The target is a bacterial DUF2835 family protein.

Target sequence: MKEFEFSLKIKPDAWLEYYRSPQSTVVATTVHGKRVRFSARHLVPHVTRDGILGTFVLTIDYNNDFVSLMRKR

Starting antibody Fv, numbered sequentially along each chain: VH: EVQLLESGGGLVQPGGSLRLSCAASGLNDILDYYTWVRQAPGKGLEWVSGIIDLGSRTYYADSVKGRFTISRDNSKNTLYLQMNSLRAEDTAVYYCAKIHLRDGSRVYWGQGTLVTVSS VL: DIQMTQSPSSLSASVGDRVTITCRSSQGISKYLAWYQQKPEKAPQSLIYAASNLHSGVPSRFSGSGSGTDFTLTISNLQPEDFATYYCQQVTLGPQTFGGGTKVEIK

Computed backbone of the complex, before any changes:
Amino acid sequence: MKEFEFSLKIKPDAWLEYYRSPQSTVVATTVHGKRVRFSARHLVPHVTRDGILGTFVLTIDYNNDFVSLMRKR
Amino acid sequence: EVQLLESGGGLVQPGGSLRLSCAASGLNDILDYYTWVRQAPGKGLEWVSGIIDLGSRTYYADSVKGRFTISRDNSKNTLYLQMNSLRAEDTAVYYCAKIHLRDGSRVYWGQGTLVTVSS
Amino acid sequence: DIQMTQSPSSLSASVGDRVTITCRSSQGISKYLAWYQQKPEKAPQSLIYAASNLHSGVPSRFSGSGSGTDFTLTISNLQPEDFATYYCQQVTLGPQTFGGGTKVEIK
Repeated sequence: MKEFEFSLKIKPDAWLEYYRSPQSTVVATTVHGKRVRFSARHLVPHVTRDGILGTFVLTIDYNNDFVSLMRKR
Repeated sequence: EVQLLESGGGLVQPGGSLRLSCAASGLNDILDYYTWVRQAPGKGLEWVSGIIDLGSRTYYADSVKGRFTISRDNSKNTLYLQMNSLRAEDTAVYYCAKIHLRDGSRVYWGQGTLVTVSS
Repeated sequence: DIQMTQSPSSLSASVGDRVTITCRSSQGISKYLAWYQQKPEKAPQSLIYAASNLHSGVPSRFSGSGSGTDFTLTISNLQPEDFATYYCQQVTLGPQTFGGGTKVEIK
């Protein structure tokens, strides 16, 4: 399993634009400077009235398939 | 259970105005997407307009832009469609529908209200 | 706008048959596709959401598949109550579009 930690600050309007795209993805920069890309659909459980705001850990398996996206703080 | 009930349909002359209402039951989610869908006699389904609470966004079909306005009163849990400059081709049964985007986009339908635009 | 091409426009089948209805979108829509059943003079009723998930209370003889641009509704073991018109809809934030419908008639 690989884990990537990053912070996101996506305002409501900006989040809706990601979600409207048929291939909607998010690009985040990890705490170590690496860029990761994943489907915006994995952020849906974390959406609040403020959009997406917090620090998250993305977990992928050895085939680079999505396992989880969890709020850290 | 989600329940949607439309009202406000009727007979109106071309050029006239009409406001439809849709009373919704249940708790709201910021990712609830409320829509109006219409069906002309003997025809298929046509999406008309949508509104989502997150970001306060509204969307319209090209055929109704500038003439119809979707709005929502969250305190009354009621969806509205203000229809102005009505034309004969706007004659249809109008359905209210709710799409719950958070749970994979389950769709819930109302029962419809008839709008007839005729001189 | 995303165009939805639904086929066939009508079909005839016997009770017990397996029937297949297709929808194709002009652009990728991931799994944001719903299937509805509509009987004459009635409101549409939800069958499938997110391309493949059964709506509550829908018999298991209904199934949906597909992702991206090509989607299929399958009715196994067709029953007399399945005589209706079926619609697909892309349910991205909008503008949304419906397929043209498929009328299923019993022979």

What each sequence change does, to structure and binding alike, is inferred from computed models and has not been measured.

The first trial is light-chain T92I, in CDR-L3, where the threonine has no consistent contact with the target. Modelled in complex, the variant is seemingly a stronger binder, and it becomes the current lead. The isoleucine rests against target R20 and P22. Its larger, nonpolar side chain probably reaches the proline ring and the aliphatic stem of the arginine, putting an idle position to use.

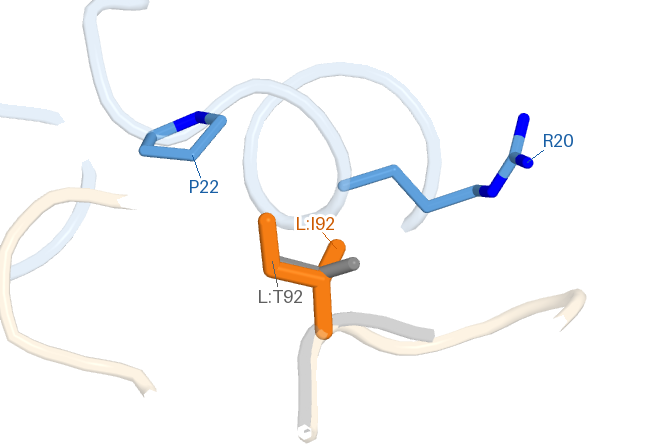
Light-chain T92I beside target R20 and P22, with the old side chain in gray, the new one in orange and target residues in blue. Dashes in these pictures mark polar contacts in a single prediction; some don't hold up in repeat predictions, and the text doesn't count them.

Next comes heavy-chain I30V+L31F+R102G with light-chain G28R. In CDR-H1, I30 lies against the target's V47, T48 and R49 loop, and L31 against V47. R102, in CDR-H3, packs against target V44 and hydrogen-bonds to the backbone of V44 and V47, while G28 only grazes target P22. Following these swaps, the complex is predicted to be much less stable. No reliable pose emerges. Glycine removes the whole R102 side chain, a plausible cause, but the other swaps may share the blame.

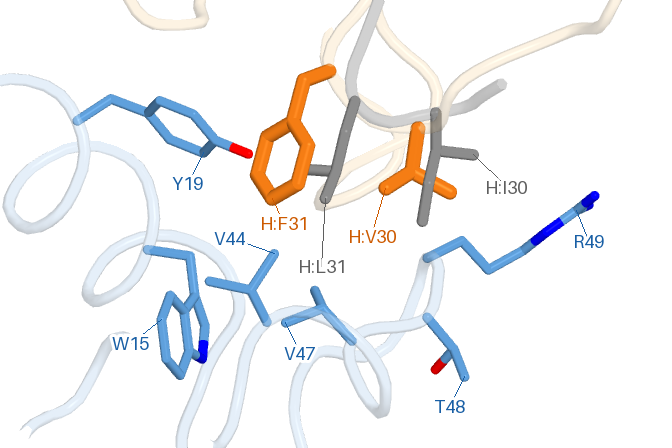
Heavy-chain I30V+L31F with target W15, Y19, V44, V47, T48 and R49.

Heavy-chain R57T is paired with light-chain L93Q. R57, in CDR-H2, forms salt bridges with target D13 and E17 and leans on L16. L93, in CDR-L3, covers target L16, Y19 and R20, and also makes a backbone hydrogen bond with R20. In the model, the pair seems strongly unfavorable to binding. T57 hardly reaches the target, and Q93 sits against target R20 and P22. Light-chain I92 shifts from target R20 to R41, and heavy-chain R102 loses its packing on target V44. Charge pairing and nonpolar cover are stripped from the same helix together, so either loss could be responsible.

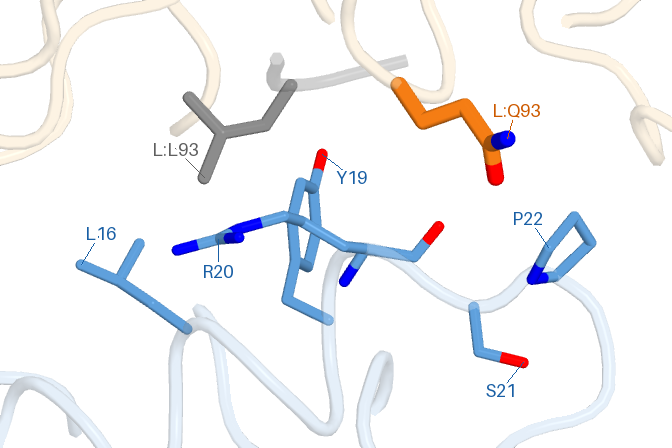
Light-chain L93Q with target L16, Y19, R20, S21 and P22.

Heavy-chain R102L alone replaces the arginine that meets target V44 and the nearby backbone. The predicted interface is far less stable, and the model cannot place the antibody with confidence. Leucine could in principle pack against a valine, but its side chain has no hydrogen-bond donors. The arginine's polar bonds to the target backbone therefore look like an anchor that hydrophobic bulk cannot replace.

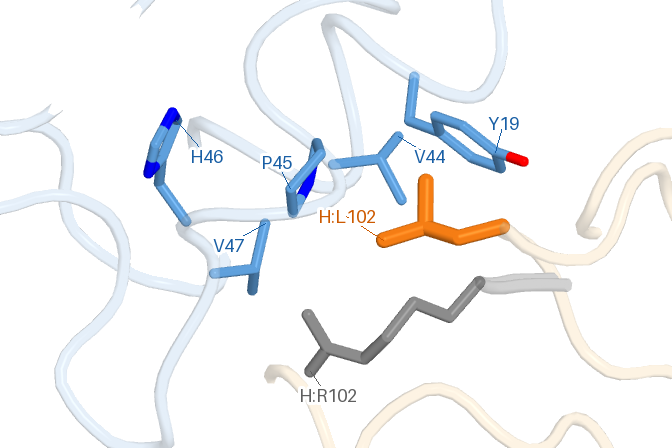
Heavy-chain R102L, overlaid on the earlier design's pose, with target Y19, V44, P45, H46 and V47.

The following trial combines heavy-chain L54V+Y59W+R102L with light-chain I29G. In CDR-H2, L54 sits among target P12, L16 and R49, and Y59 brushes R20. R102 holds the target backbone at V44 and V47, and I29 is at the fringe of target P22. Predicted binding is sharply reduced, again without a dependable pose. Since R102L does this by itself, the result says little about the other swaps.

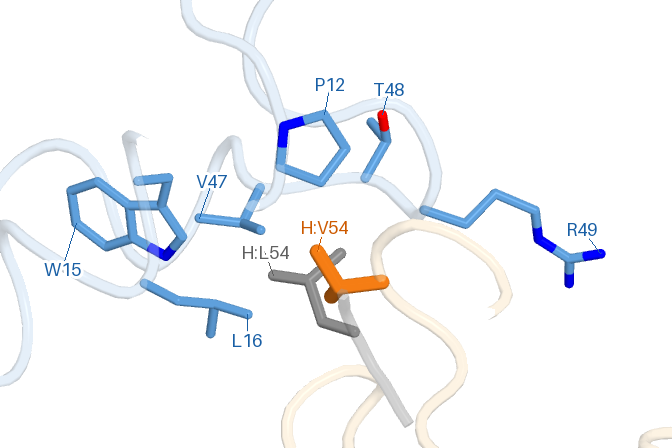
Heavy-chain L54V with target P12, W15, L16, V47, T48 and R49.

Light-chain Y32F removes the hydroxyl from a CDR-L1 tyrosine that lies against target P22. The modelled variant is seemingly no different as a binder, and the current lead stays. The phenylalanine packs against target Y19 instead. The hydroxyl appears dispensable, and the ring seems able to settle on either neighbor.

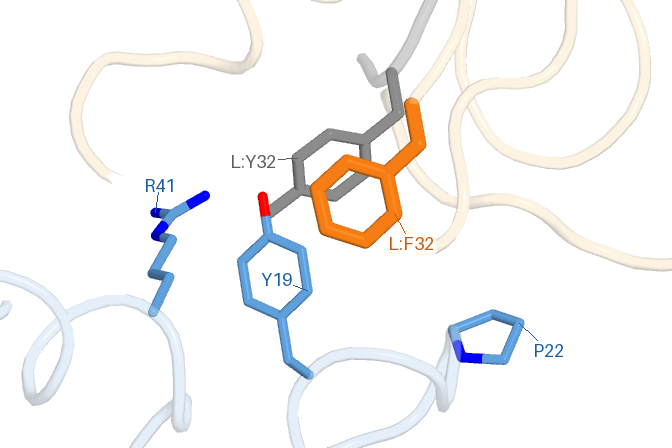
Light-chain Y32F with target Y19, P22 and R41.

Heavy-chain R102I with light-chain I92L changes both the arginine at target V44 and V47 and the isoleucine on target R20 and P22. The resulting complex is computed to be much less stable. I102 makes only glancing contact with target Y19 and V44, and L92 keeps only P22. Heavy-chain L31 moves from target V47 to Y19, and light-chain L93 gains a backbone hydrogen bond with target Y19. Given the R102L result, losing the arginine's hydrogen bonds is the likelier cause, though I92L is not tested alone.

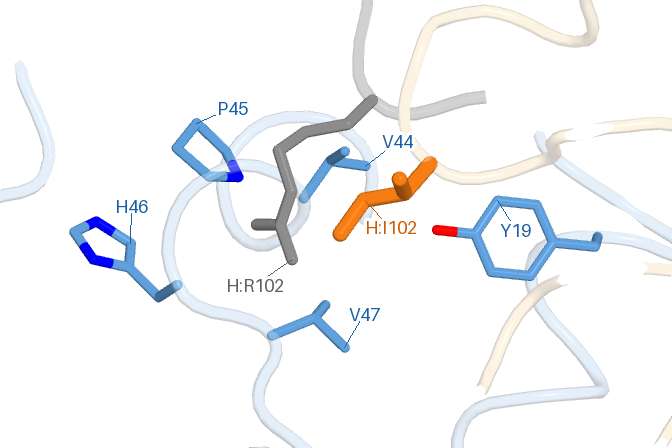
Heavy-chain R102I with target Y19, V44, P45, H46 and V47.

Light-chain I92D puts a negative charge where isoleucine packs against target R20 and P22. The swap seems inconsequential for predicted binding, and the current lead keeps its isoleucine. The aspartate hydrogen-bonds to target Y19 and forms a salt bridge with R41, apparently making up for the lost packing. This position seems able to use either nonpolar or polar partners, whereas the original threonine engaged neither.

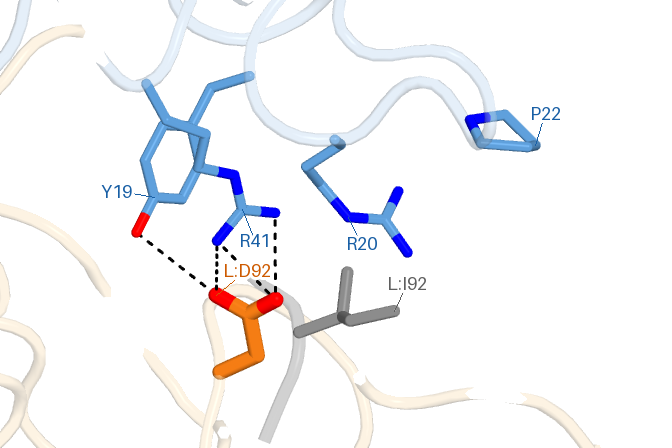
Light-chain I92D with target Y19, R20, P22 and R41.

Heavy-chain L31Y+Y59Q+R102N is tried with light-chain S30D. L31 touches target V47, R102 bonds to the target backbone at V44 and V47, and Y59 and S30 only skim target R20 and P22, respectively. The modelled interface is far less stable, with no trustworthy pose. Asparagine can donate hydrogen bonds but is probably too short to stand in for arginine. Any effect of the accompanying swaps cannot be separated out.

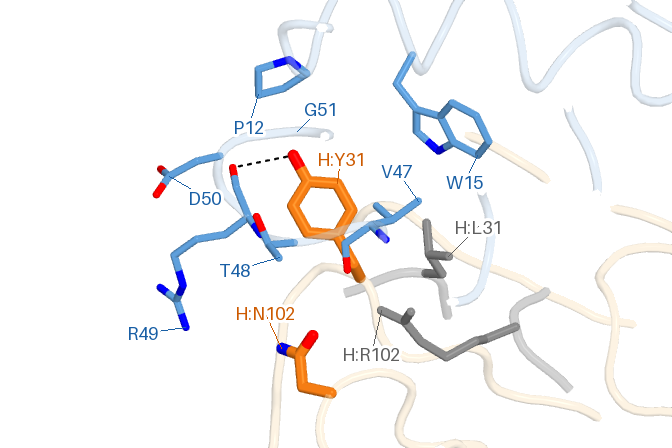
Heavy-chain L31Y+R102N with target P12, W15, V47, T48, R49, D50 and G51.

Heavy-chain L31I and light-chain Y32I introduce isoleucines where the old residues meet target V47 and P22, respectively. Predicted binding is about unchanged, so neither is carried forward. Heavy-chain I31 retains target V47, although its neighbor I30 loses that contact, and light-chain I32 only just reaches target P22. Unless the effects cancel, heavy-chain 31 tolerates a similar aliphatic residue and light-chain 32 needs no aromatic ring.

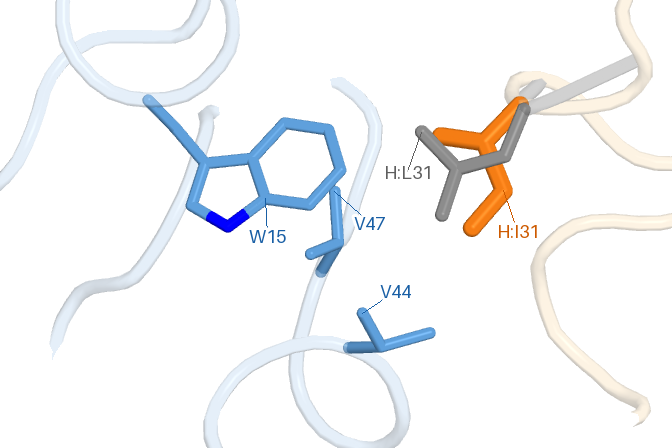
Heavy-chain L31I with target W15, V44 and V47.

Light-chain G94V adds a branched side chain to a CDR-L3 glycine that lightly touches target R20. In the model this variant is a far weaker binder, and it finds no convincing pose. So faint a contact does not explain the drop. The loop may need a backbone conformation that favors glycine, or there may be no room for a side chain.

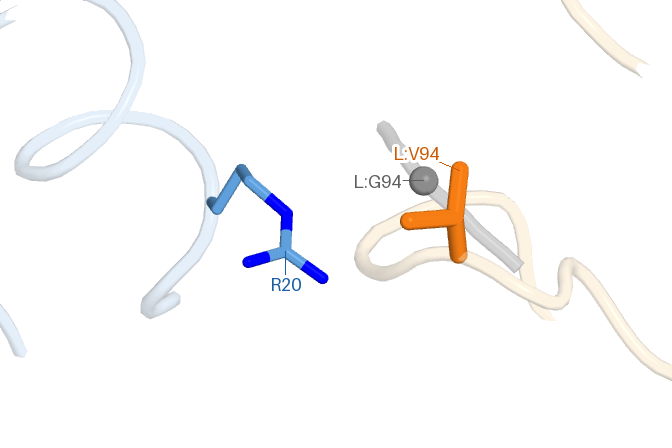
Light-chain G94V, overlaid on the earlier design's pose, with target R20.

The next trial joins heavy-chain L54K+Y59F+R102K to light-chain Y32A. L54 contacts target P12, L16 and R49, Y59 grazes target R20, R102 grips the target at V44 and V47, and Y32 rests on target P22. Following these swaps, the predicted complex is much less stable and its pose is uncertain. Lysine at 102 keeps the charge but lacks arginine's broad array of donors, while lysine at 54 brings a charge into a largely nonpolar site beside target R49. Either could hurt, as could the shortened side chain at light-chain 32.

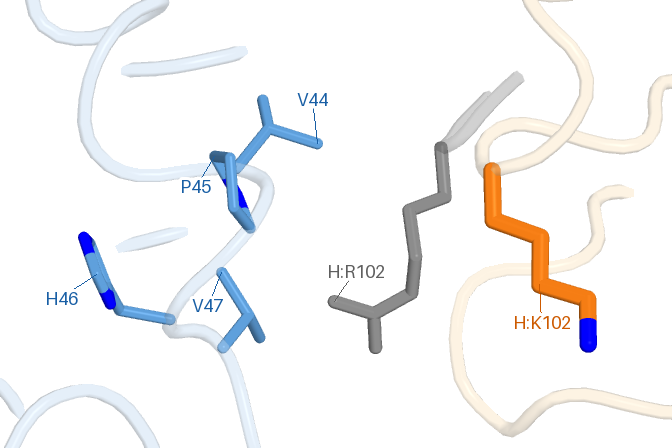
Heavy-chain R102K, overlaid on the earlier design's pose, with target V44, P45, H46 and V47.

Heavy-chain L101I+S105N alters two CDR-H3 residues facing target Y19, which L101 packs against and S105 scarcely reaches. The pair seems favorable to predicted binding and is taken into the current lead. I101 keeps the packing and N105 adds a hydrogen bond to target Y19, although heavy-chain R57 no longer leans on target L16. The longer reach of asparagine offers a plausible explanation, but the reshaped side chain at 101 may also contribute.

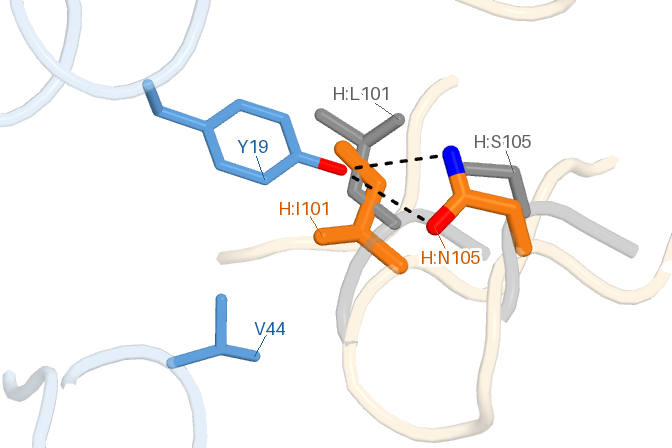
Heavy-chain L101I+S105N with target Y19 and V44.

Heavy-chain N28T is then combined with light-chain S30D+Y32M+Q96N. Neither N28 nor Q96 has a lasting target contact. S30 sits at the edge of target P22 and R41, and Y32 now lies against target Y19 and P22. The modelled interface is plausibly more stable, and all four swaps enter the current lead. D30 forms a salt bridge with target R41, M32 packs against target Y19 and R41, and T28 and N96 remain out of contact. Heavy-chain I52 and I101 gain packing on target L16 and V44, respectively, while light-chain I92 loses target P22 and L93 loses its hydrogen bond to target R20. Engaging R41 with an acid and a flexible nonpolar side chain probably helps, though no single swap can be credited.

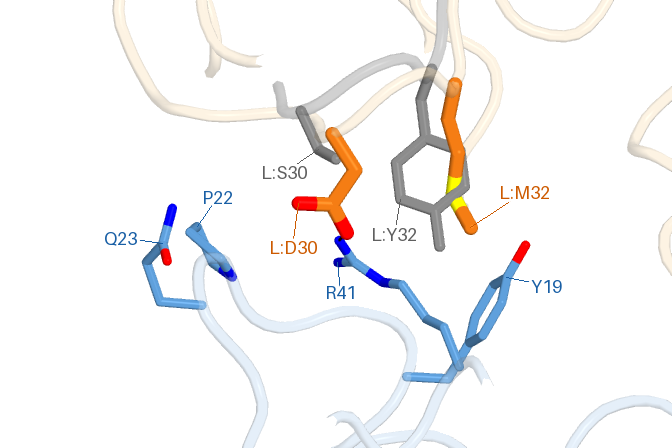
Light-chain Y32M+S30D with target Y19, P22, Q23 and R41.

In heavy-chain L54W+I101G, the old leucine nestles among target P12, W15, L16 and R49, and the isoleucine spans target Y19 and V44. Predicted binding falls steeply. W54 keeps only target P12 and L16, and G101 barely meets its former partners. Heavy-chain L31 also loses contact with target W15, while light-chain I92 regains target P22. Tryptophan may be too bulky for its site and glycine probably leaves a gap, but their shares of the loss are unknown.

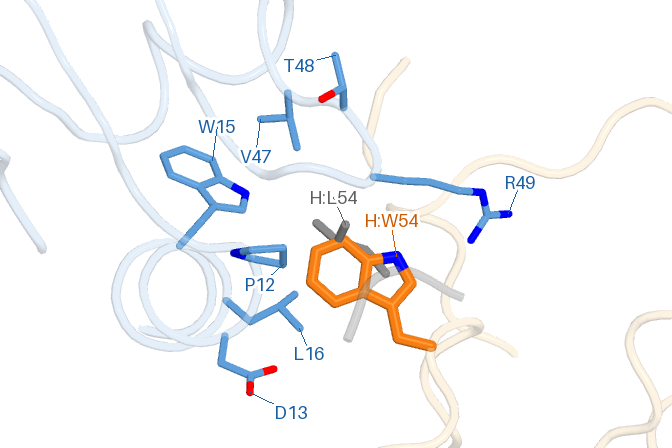
Heavy-chain L54W with target P12, D13, W15, L16, V47, T48 and R49.

Light-chain G94A adds just a methyl group to the glycine, whose backbone hydrogen-bonds to target R20 in the current lead. The modelled variant is seemingly a much weaker binder. Alanine loses the hydrogen bond and only brushes R20. Together with G94V, this suggests that even a small side chain disturbs the loop's shape or its close approach to the target.

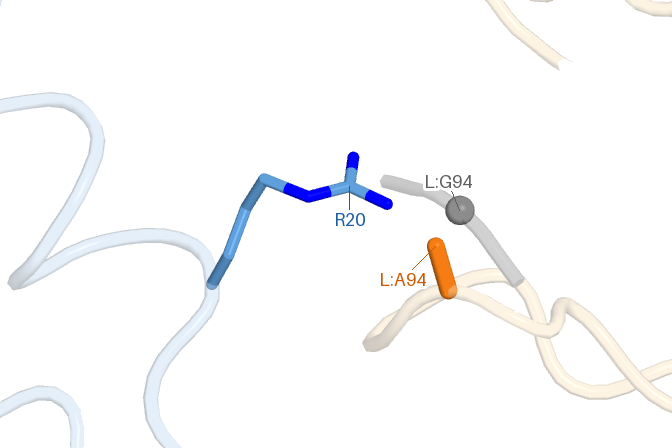
Light-chain G94A with target R20.

Heavy-chain R102E reverses the charge of the residue that bonds to the target backbone at V44 and V47. Following the swap, the complex is predicted to be far less stable. The glutamate hardly touches target V44, and heavy-chain I52 loses its packing on target L16. A carboxylate cannot donate hydrogen bonds to backbone carbonyls, the arginine's likely partners, and would tend to repel them.

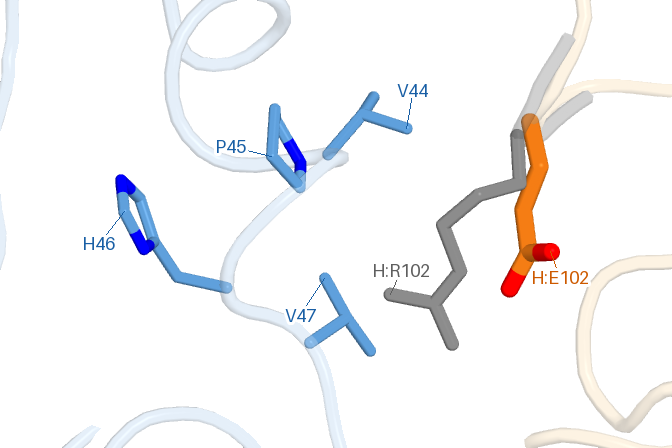
Heavy-chain R102E with target V44, P45, H46 and V47.

The best design overall carries heavy-chain N28T+L101I+S105N and light-chain S30D+Y32M+T92I+Q96N. It has a confidently modelled interface and is predicted to bind far better than the starting antibody.

Final sequence: VH: EVQLLESGGGLVQPGGSLRLSCAASGLTDILDYYTWVRQAPGKGLEWVSGIIDLGSRTYYADSVKGRFTISRDNSKNTLYLQMNSLRAEDTAVYYCAKIHIRDGNRVYWGQGTLVTVSS VL: DIQMTQSPSSLSASVGDRVTITCRSSQGIDKMLAWYQQKPEKAPQSLIYAASNLHSGVPSRFSGSGSGTDFTLTISNLQPEDFATYYCQQVILGPNTFGGGTKVEIK

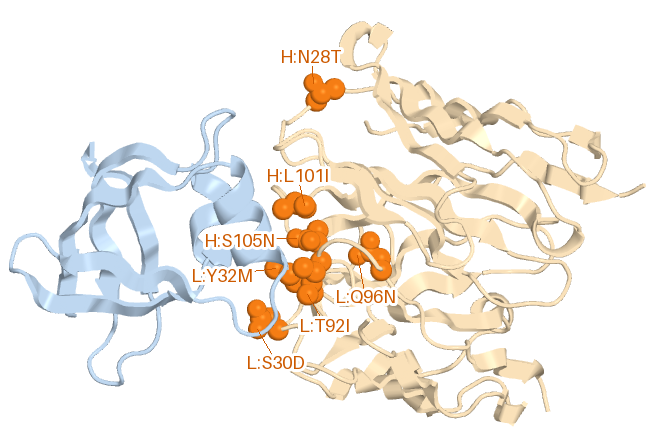
The whole final complex, with the target in pale blue, the binder in pale orange and side chains that differ from the start as orange spheres.

The predictions favor, most clearly, arginine at heavy-chain 102 to hydrogen-bond with the target backbone at V44 and V47, and glycine at light-chain 94 beside target R20. Every variant replacing either fares far worse in the models, including single swaps.

Along the target helix from P12 to R20 and the loop from V47 to R49, they favor medium-sized aliphatic side chains at heavy-chain 30, 31, 52, 54 and 101 and light-chain 93, with heavy-chain R57 pairing with target D13 and E17. This support is less direct, since it rests on contacts and combined swaps. Large changes in size or polarity at these positions are best avoided.

The predicted gains cluster around target Y19, R20 and R41. There the models favor isoleucine at light-chain 92, where aspartate does about as well, a hydrogen-bonding asparagine at heavy-chain 105 alongside I101, and an acid at light-chain 30 for target R41, accompanied by methionine at the fairly tolerant light-chain 32.